An antibody Fv against an Amycolatopsis carrier domain

The binder covered a patch of the Amycolatopsis carrier domain-containing protein that runs from a largely acidic helix near the N terminus, through a loop bearing a tyrosine, to a short helical stretch and a further loop. Every effect on binding described here, like every structure, came from computational prediction rather than experiment.

Target: MSIDEFLEIVARECGLYLTQDDLRTDFDQLPRWDSFHLLKLLSAFEAATGRPLSATRFLESRSLADLHAQVGTTE

Starting Fv: VH: EVQLVESGGGLVQPGGSLRLSCAASGYTFSSYLINWVRQAPGKGLEWVGDIILKSGFTNYNQNFKDRFTISRDKSKNTAYLQMNSLRAEDTAVYYCARMNRFGRFGGENNYWGQGTLVTVSS VL: DIQMTQSPSSLSASVGDRVTITCRASESVSGKLNNYLNWFQQKPGKAPKLLIYSASKLQSGVPSRFSGSGSGTDFTLTISSLQPEDFATYYCHQFLYPPLAFGQGTKVEIK

The two are predicted to dock like this:
Amino acid sequence: MSIDEFLEIVARECGLYLTQDDLRTDFDQLPRWDSFHLLKLLSAFEAATGRPLSATRFLESRSLADLHAQVGTTE
Amino acid sequence: EVQLVESGGGLVQPGGSLRLSCAASGYTFSSYLINWVRQAPGKGLEWVGDIILKSGFTNYNQNFKDRFTISRDKSKNTAYLQMNSLRAEDTAVYYCARMNRFGRFGGENNYWGQGTLVTVSS
Amino acid sequence: DIQMTQSPSSLSASVGDRVTITCRASESVSGKLNNYLNWFQQKPGKAPKLLIYSASKLQSGVPSRFSGSGSGTDFTLTISSLQPEDFATYYCHQFLYPPLAFGQGTKVEIK
Repeated sequence: MSIDEFLEIVARECGLYLTQDDLRTDFDQLPRWDSFHLLKLLSAFEAATGRPLSATRFLESRSLADLHAQVGTTE
Repeated sequence: EVQLVESGGGLVQPGGSLRLSCAASGYTFSSYLINWVRQAPGKGLEWVGDIILKSGFTNYNQNFKDRFTISRDKSKNTAYLQMNSLRAEDTAVYYCARMNRFGRFGGENNYWGQGTLVTVSS
Repeated sequence: DIQMTQSPSSLSASVGDRVTITCRASESVSGKLNNYLNWFQQKPGKAPKLLIYSASKLQSGVPSRFSGSGSGTDFTLTISSLQPEDFATYYCHQFLYPPLAFGQGTKVEIK
């Protein structure tokens, strides 16, 4: 999943228009980040990739980069 | 090169309806936000709403949510603004704009159309 | 919703003057590395033109007399030496999350 596609899903599900420069920013330093966003994103990325994702790994993630690594290998 | 062209403006009576179009050209991907922004005569810029062209997902300024609907035709690379129950205060130039792109800042991701005038008058 | 407040609403200045315009957001529009705030210039009858992105980064083709600063909630646009073509209205704009918002604008006029 490309970085553009990933951030588009974040915008749709979380209402945040973030850039790739914030991928490695810890969630607690992102503006307006809510831990509930992780649940929304897990469901959305499972739908987008067509495959199950580990809920445990998702909920343990500390940044958007950690999530992106779990959903795809393309930029 | 990227271009945005608005159309569909004109004179309409209060209570009437009008649909504006924003045709985008110069690329084949639908990963951008298309924004509708309006400016009443002598007033500032007011964000109306946006749409993700690829998914059709929309967000609205609360002031317009009941009367305005943003949509798109993905095959035509076009966004629409459907305006209903128009009032005199809706008289403005309406712009479509790409003001940001997911994953990037900067002006290569910032394009505005020339605007289309909507006049609501009896 | 994030409210954007510009000051002043208008100003009169002479060519060569230093002009400063401020913008305050009702809540932070900044992450650790980024400011989700742009500055636009608009001339009568024209669409807005991007000047500054991410609060402080100069858009390509924009003269270096324009600069931006600030983070969090408080931002400043500066024109170091006003030129005849700089008489326009300036807007700050937050784009972190909807509803997106412009400041009310600052009109810069000839003294």

Residues are numbered sequentially along each chain, not by an antibody scheme. In the starting model, the heavy chain faced the target's first helix and the light chain its later loops. The target's Y17 lay between them, hydrogen-bonded to heavy-chain D50 and N59 and surrounded by nonpolar side chains. Each mutant was compared with the parent sequence, meaning the best design up to that point.

The interaction between the target and the heavy-chain L33D/F105D mutant was predicted to be essentially unaffected, so the parent sequence stayed. L33 had rested against the target's Y17 and F105 against its T19, whereas neither aspartate made a lasting contact. New hydrogen bonds elsewhere, to the target's E8 and D22, may have compensated.

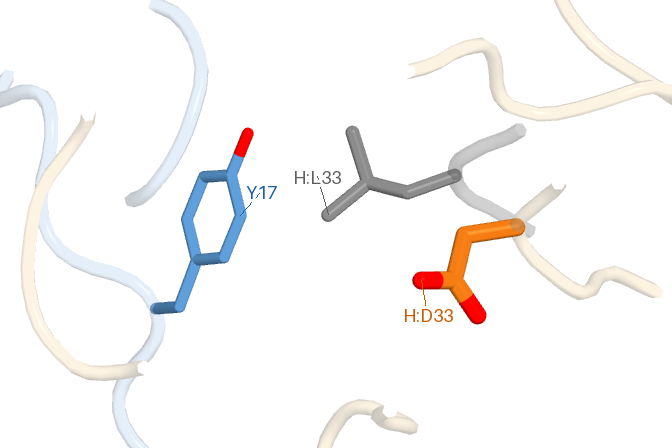
Heavy-chain L33D beside the target's Y17, with the old side chain gray, the new one orange and target residues blue. In every panel, a dashed line is a polar contact in that particular model; the description keeps to bonds found in a majority of the models.

Heavy-chain S31R/D50W with light-chain K32F gave a far looser predicted binder and was discarded. Heavy-chain S31 and light-chain K32 had only grazed the target, but D50 had hydrogen-bonded to its Y17. Tryptophan cannot accept that bond and needs much more room. That is a plausible cause, although the mutant could not be placed reliably on the target and any of the mutations might have contributed.

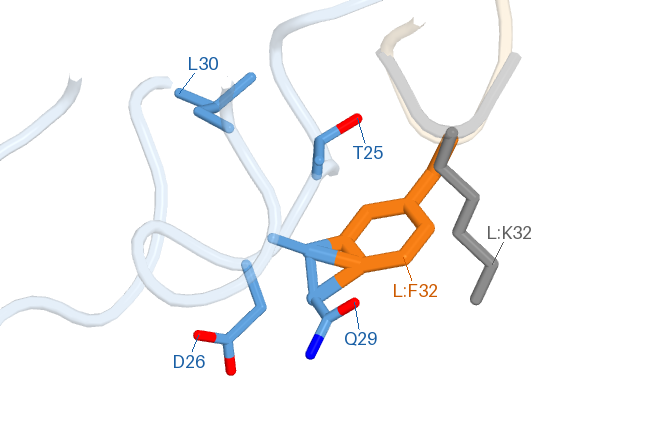
Light-chain K32F with the target's T25, D26, Q29 and L30.

Computationally, the mutant carrying heavy-chain R104K and light-chain Y36A/L96Y bound less favorably than the parent sequence, which was kept. Light-chain Y36 had lain against the target's L18 and T19 while hydrogen-bonding to the T19 backbone and D22, and alanine did none of this. Light-chain Y96 added contacts around the target's L16, L18 and P31, and heavy-chain position 104 remained marginal. Losing both the ring and the hydroxyl of Y36 seems the likeliest cost.

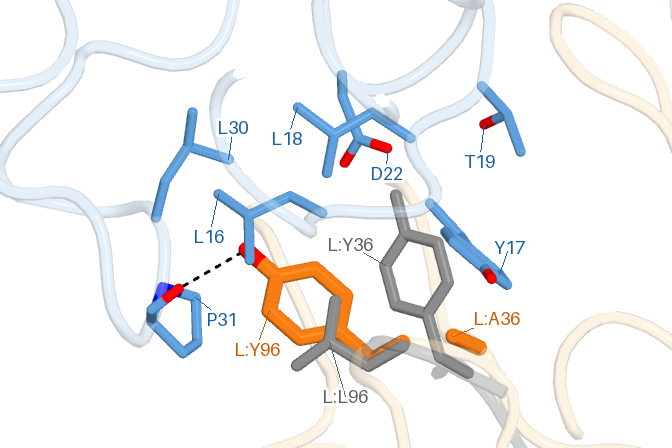
Light-chain L96Y and Y36A with the target's L16, Y17, L18, T19, D22, L30 and P31.

Put simply, heavy-chain S31H with light-chain L96T/P98W was predicted to make the binder stick much less tightly, and it was dropped. Heavy-chain S31 had been peripheral, but light-chain L96 had formed a backbone-to-backbone hydrogen bond with the target's Y17, and P98 had pressed against that tyrosine. Tryptophan may have crowded the site, though without a trustworthy model of the complex this remained conjecture.

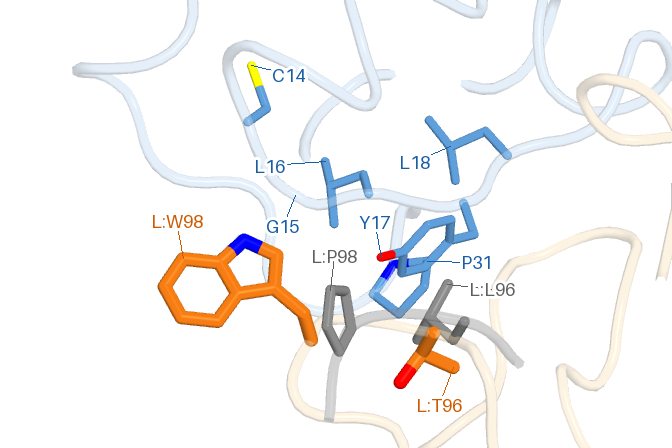
Light-chain L96T and P98W with the target's C14, G15, L16, Y17, L18 and P31.

The outcome of heavy-chain D50Y/G103D with light-chain E27D was a large loss of predicted binding, again leaving the parent sequence in place. No dependable binding arrangement emerged. Once more a bulky ring had replaced heavy-chain D50, a hydrogen-bond partner of the target's Y17. G103D also put a negative charge near the target's D4, while E27D shortened the side chain that formed a salt bridge with its R32. Each could have hurt.

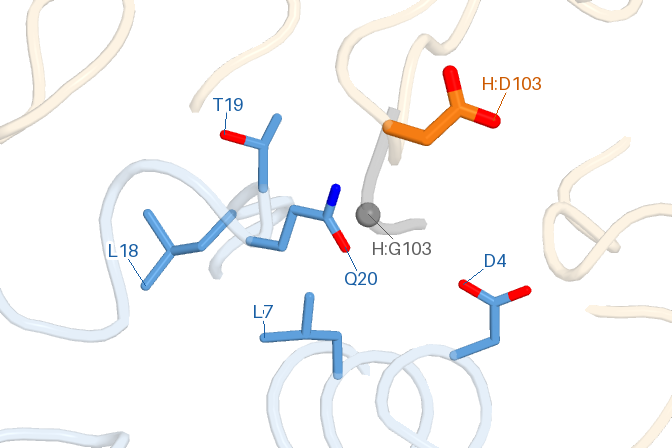
Heavy-chain G103D, with the mutant overlaid on the parent's pose, near the target's D4, L7, L18, T19 and Q20.

As a result of heavy-chain N59L/R104E, predicted affinity was lost, and the mutant was set aside. Leucine could not reproduce the hydrogen bond from N59 to the target's Y17. R104 had only brushed the target's T19, but reversing its charge may have been unfavorable near so acidic a surface. The mutant's position on the target was too uncertain to check either idea.

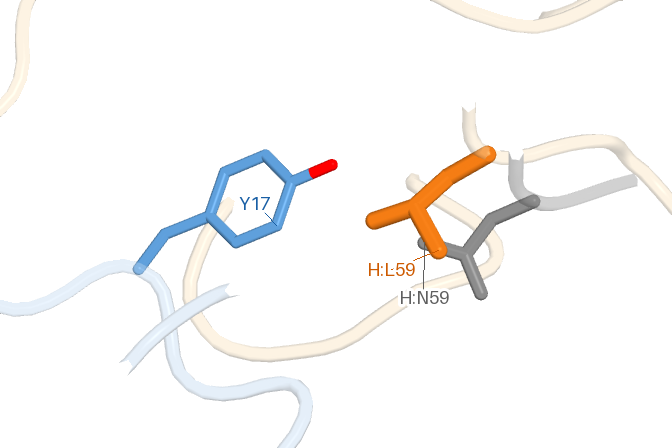
Heavy-chain N59L beside the target's Y17.

The modelled interaction between the target and the heavy-chain R101F mutant was about the same as before, and the mutation was not kept. R101 had formed a salt bridge with the target's D4, while phenylalanine found no stable partner. That bridge apparently contributed little, as often happens when charges must give up water to pair.

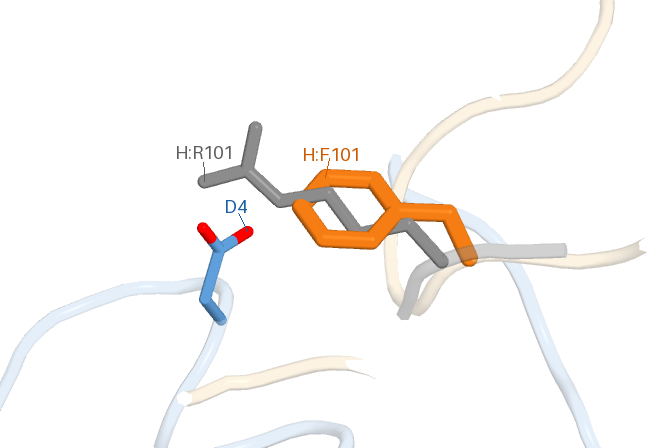
Heavy-chain R101F with the target's D4.

Heavy-chain F57V with light-chain P98N produced a tighter predicted binder, which became the parent sequence. Valine gave up the phenylalanine's contact with the target's R12 and only skimmed its E8. Light-chain N98 traded proline's contact with the target's Y17 for packing and a backbone hydrogen bond with its G15. Unlike proline, asparagine has a backbone NH to donate, which may explain the new bond. Heavy-chain S55 also gained a hydrogen bond to the target's E8, and N59 switched from bonding to packing against its Y17. Neither mutation was tested alone.

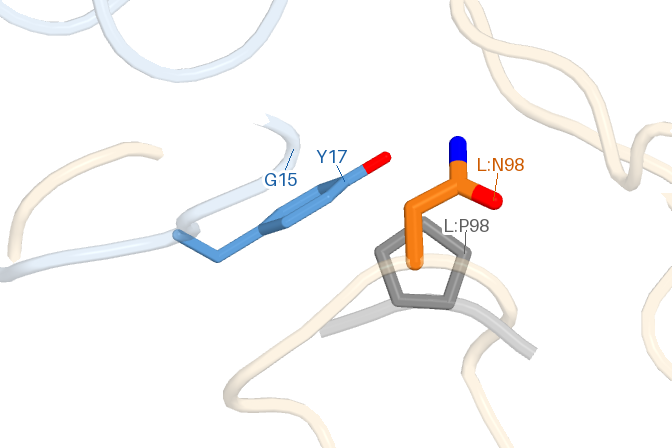
Light-chain P98N with the target's G15 and Y17.

In the calculations, the light-chain S30E mutant bound less well than the parent sequence and was rejected. Serine and glutamate both merely grazed the target's P31, so local contacts did not explain the result. Farther away, heavy-chain L33 and D50 stopped packing against the target's Y17, S55 lost its bond to the target's E8, and D50 came close to that like-charged glutamate. Despite a few new contacts, the interface may have shifted unfavorably.

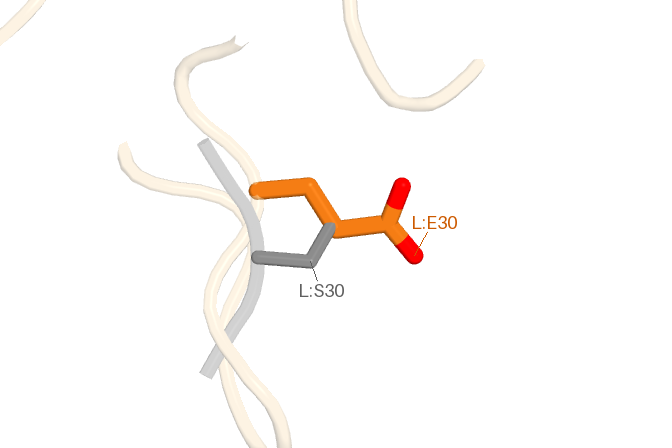
Light-chain S30E, with no target residue near enough to be drawn.

Heavy-chain I52S with light-chain G31L/Y97F was expected to make the binder stick more tightly, and all three mutations entered the parent sequence. Heavy-chain S52 kept the isoleucine's contact with the target's E8 and added a hydrogen bond, as suits a hydroxyl facing a carboxylate. Light-chain L31 packed against the target's D22 and P31, which glycine had scarcely reached. Light-chain F97 still lay against the target's L16 and R32 but exchanged its G15 for P31. Better nonpolar cover of that proline may have helped, though the credit could not be divided.

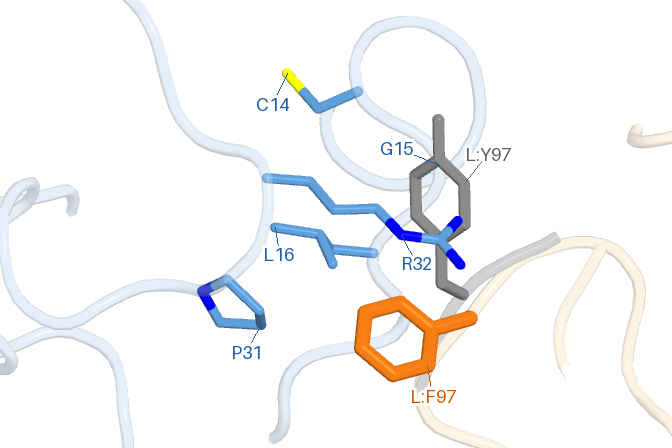
Light-chain Y97F with the target's C14, G15, L16, P31 and R32.

The outcome of heavy-chain S55N was no real change in predicted binding, so serine stayed. Asparagine preserved the hydrogen bond to the target's E8 but lost contact with its E5. Either small donor seemed adequate here.

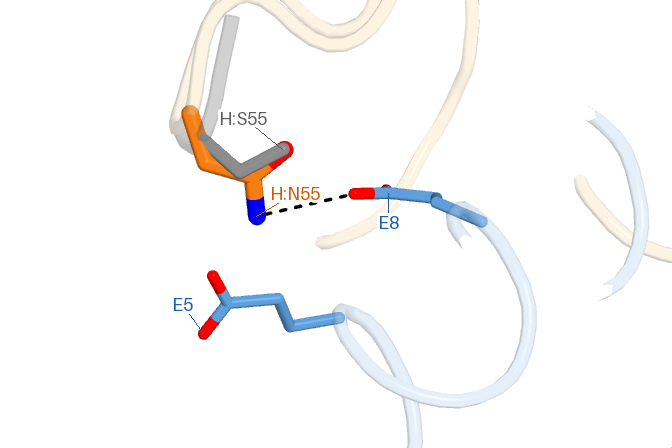
Heavy-chain S55N with the target's E5 and E8.

With heavy-chain G103H, computed affinity was neither gained nor lost, and glycine was retained. Glycine had made no persistent contact, and histidine only brushed the target's Q20. There appeared to be room for a ring, but little for it to grip.

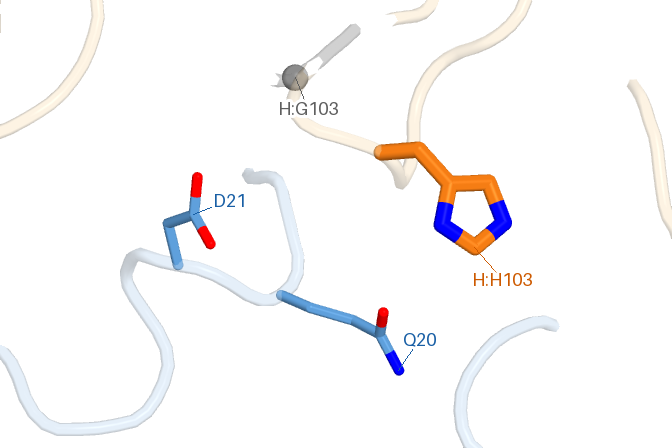
Heavy-chain G103H with the target's Q20 and D21.

The target's interaction with the light-chain L100P mutant was predicted to be much as before, and the parent sequence stood. Proline packed against the target's Y17 as leucine had, suggesting that either nonpolar side chain could line this site. Heavy-chain R101 and light-chain N98 also came against that tyrosine, without evident benefit.

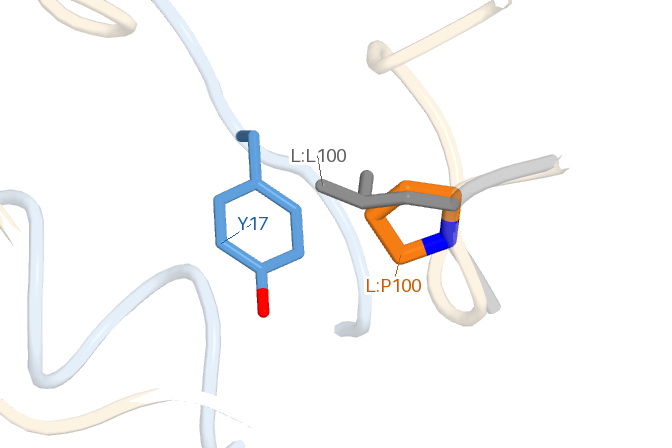
Light-chain L100P beside the target's Y17.

Light-chain L96V yielded a looser predicted binder and was not carried forward. The backbone hydrogen bond to the target's Y17 survived. Elsewhere, heavy-chain V57 lost contact with the target's E8, and light-chain D1 gained a backbone hydrogen bond to its R32. Valine may have been too short to fill the space, but the contacts gave no clear explanation.

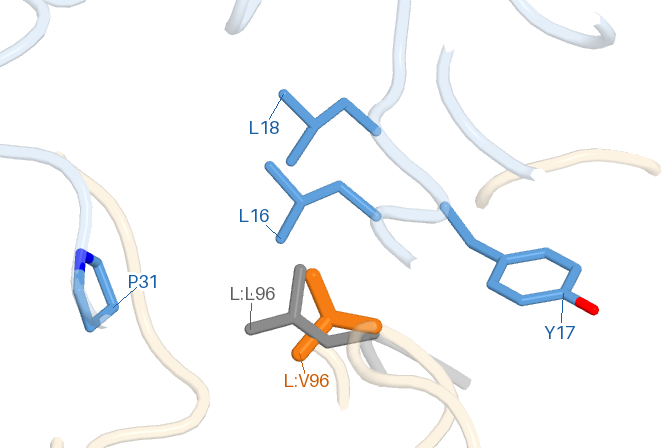
Light-chain L96V with the target's L16, Y17, L18 and P31.

Computationally, the heavy-chain R101Q mutant bound more favorably than the parent sequence and replaced it. By then R101 had no consistent target contact, whereas glutamine packed against the target's Y17. A neutral, flexible side chain may fit beside that ring without the cost of burying a charge. Removing the charge was probably not enough by itself, since phenylalanine had brought no gain in an earlier parent.

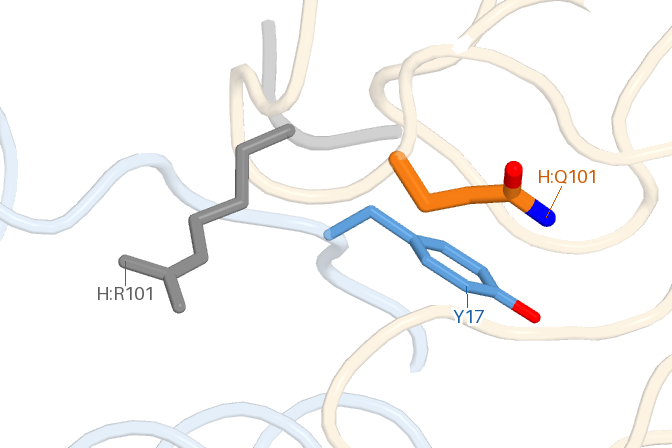
Heavy-chain R101Q beside the target's Y17, with the previous binder overlaid on the mutant's pose.

Light-chain L96I was predicted to leave the binder sticking about as tightly as before, so leucine remained. Isoleucine kept the backbone bond to the target's Y17 and reached its L18. Heavy-chain W47 gained contact with the target's Y17, while heavy-chain S31 lost a hydrogen bond to its D4. Isoleucine branches as valine does, so valine's drawback was more likely its size than its branching.

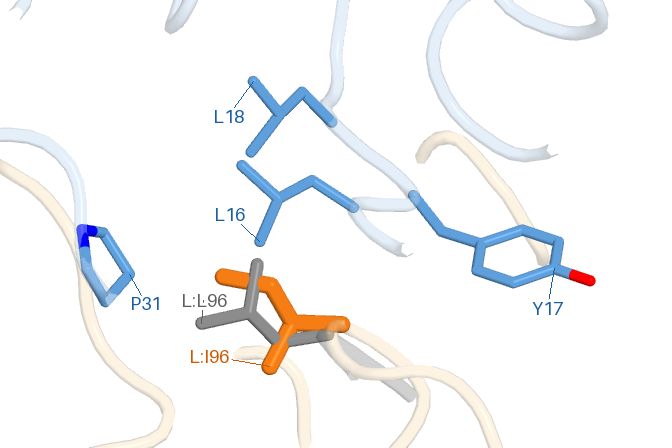
Light-chain L96I with the target's L16, Y17, L18 and P31.

The outcome of heavy-chain N110K with light-chain L96Y/F97Y was no appreciable change in computed binding, and none was adopted. Heavy-chain position 110 stayed clear of the target. Light-chain Y96 kept its backbone bond, packed against the target's L16, L18 and P31, and hydrogen-bonded to the P31 backbone. Light-chain Y97 shifted from the target's P31 to its G15, and heavy-chain L33 and V57 lost contact with its E8, so gains and losses may have cancelled. The tolerance of Y96 here supported suspecting Y36A in the earlier mutant that contained both.

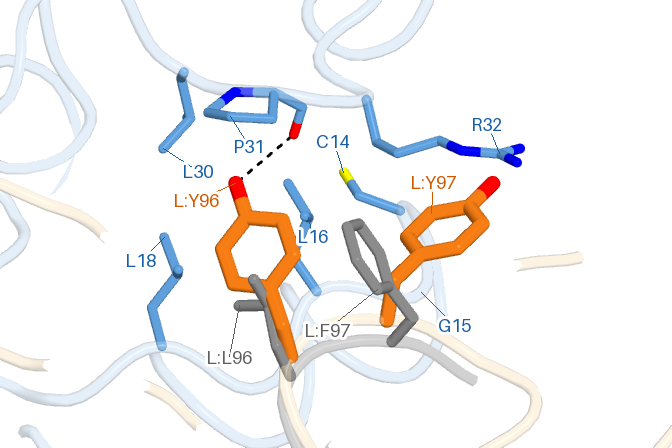
Light-chain L96Y and F97Y with the target's C14, G15, L16, L18, L30, P31 and R32.

The best design overall carried heavy-chain I52S/F57V/R101Q and light-chain G31L/Y97F/P98N. It was predicted to bind far better than the starting Fv, with a confidently modelled interface.

Final Fv: VH: EVQLVESGGGLVQPGGSLRLSCAASGYTFSSYLINWVRQAPGKGLEWVGDISLKSGVTNYNQNFKDRFTISRDKSKNTAYLQMNSLRAEDTAVYYCARMNQFGRFGGENNYWGQGTLVTVSS VL: DIQMTQSPSSLSASVGDRVTITCRASESVSLKLNNYLNWFQQKPGKAPKLLIYSASKLQSGVPSRFSGSGSGTDFTLTISSLQPEDFATYYCHQFLFNPLAFGQGTKVEIK

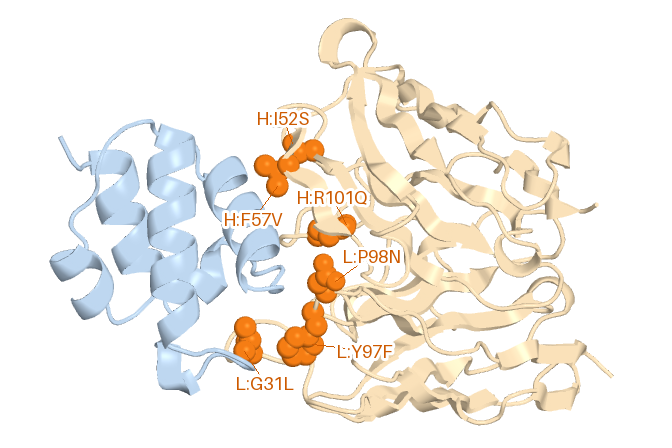
The final complex, with the target pale blue, the binder pale orange and side chains that differ from the start as orange spheres.

Taken together, the predictions favored a close enclosure for the target's Y17: a hydrogen bond from heavy-chain D50, packing from heavy-chain N59, Q101 and F102 and light-chain L100, and a backbone bond from light-chain position 96, where side chains at least as large as leucine fared best. Along the target's first helix, they favored small hydrogen-bond donors at heavy-chain 52 and 55 facing E8, with heavy-chain V57 alongside and R104 paired with the target's D4. On the other side, they favored light-chain Y36 and N34 bonding to the target's T19 and D22, light-chain N98 meeting its G15 backbone, nonpolar light-chain L31 and F97 over its P31, and light-chain E27 opposite its R32.

The predictions argued most directly against valine at light-chain 96 and glutamate at light-chain 30. More tentatively, because these came in combinations, they disfavored large rings at heavy-chain 50 or light-chain 98, removal of light-chain Y36, and acidic residues at heavy-chain 103 or 104.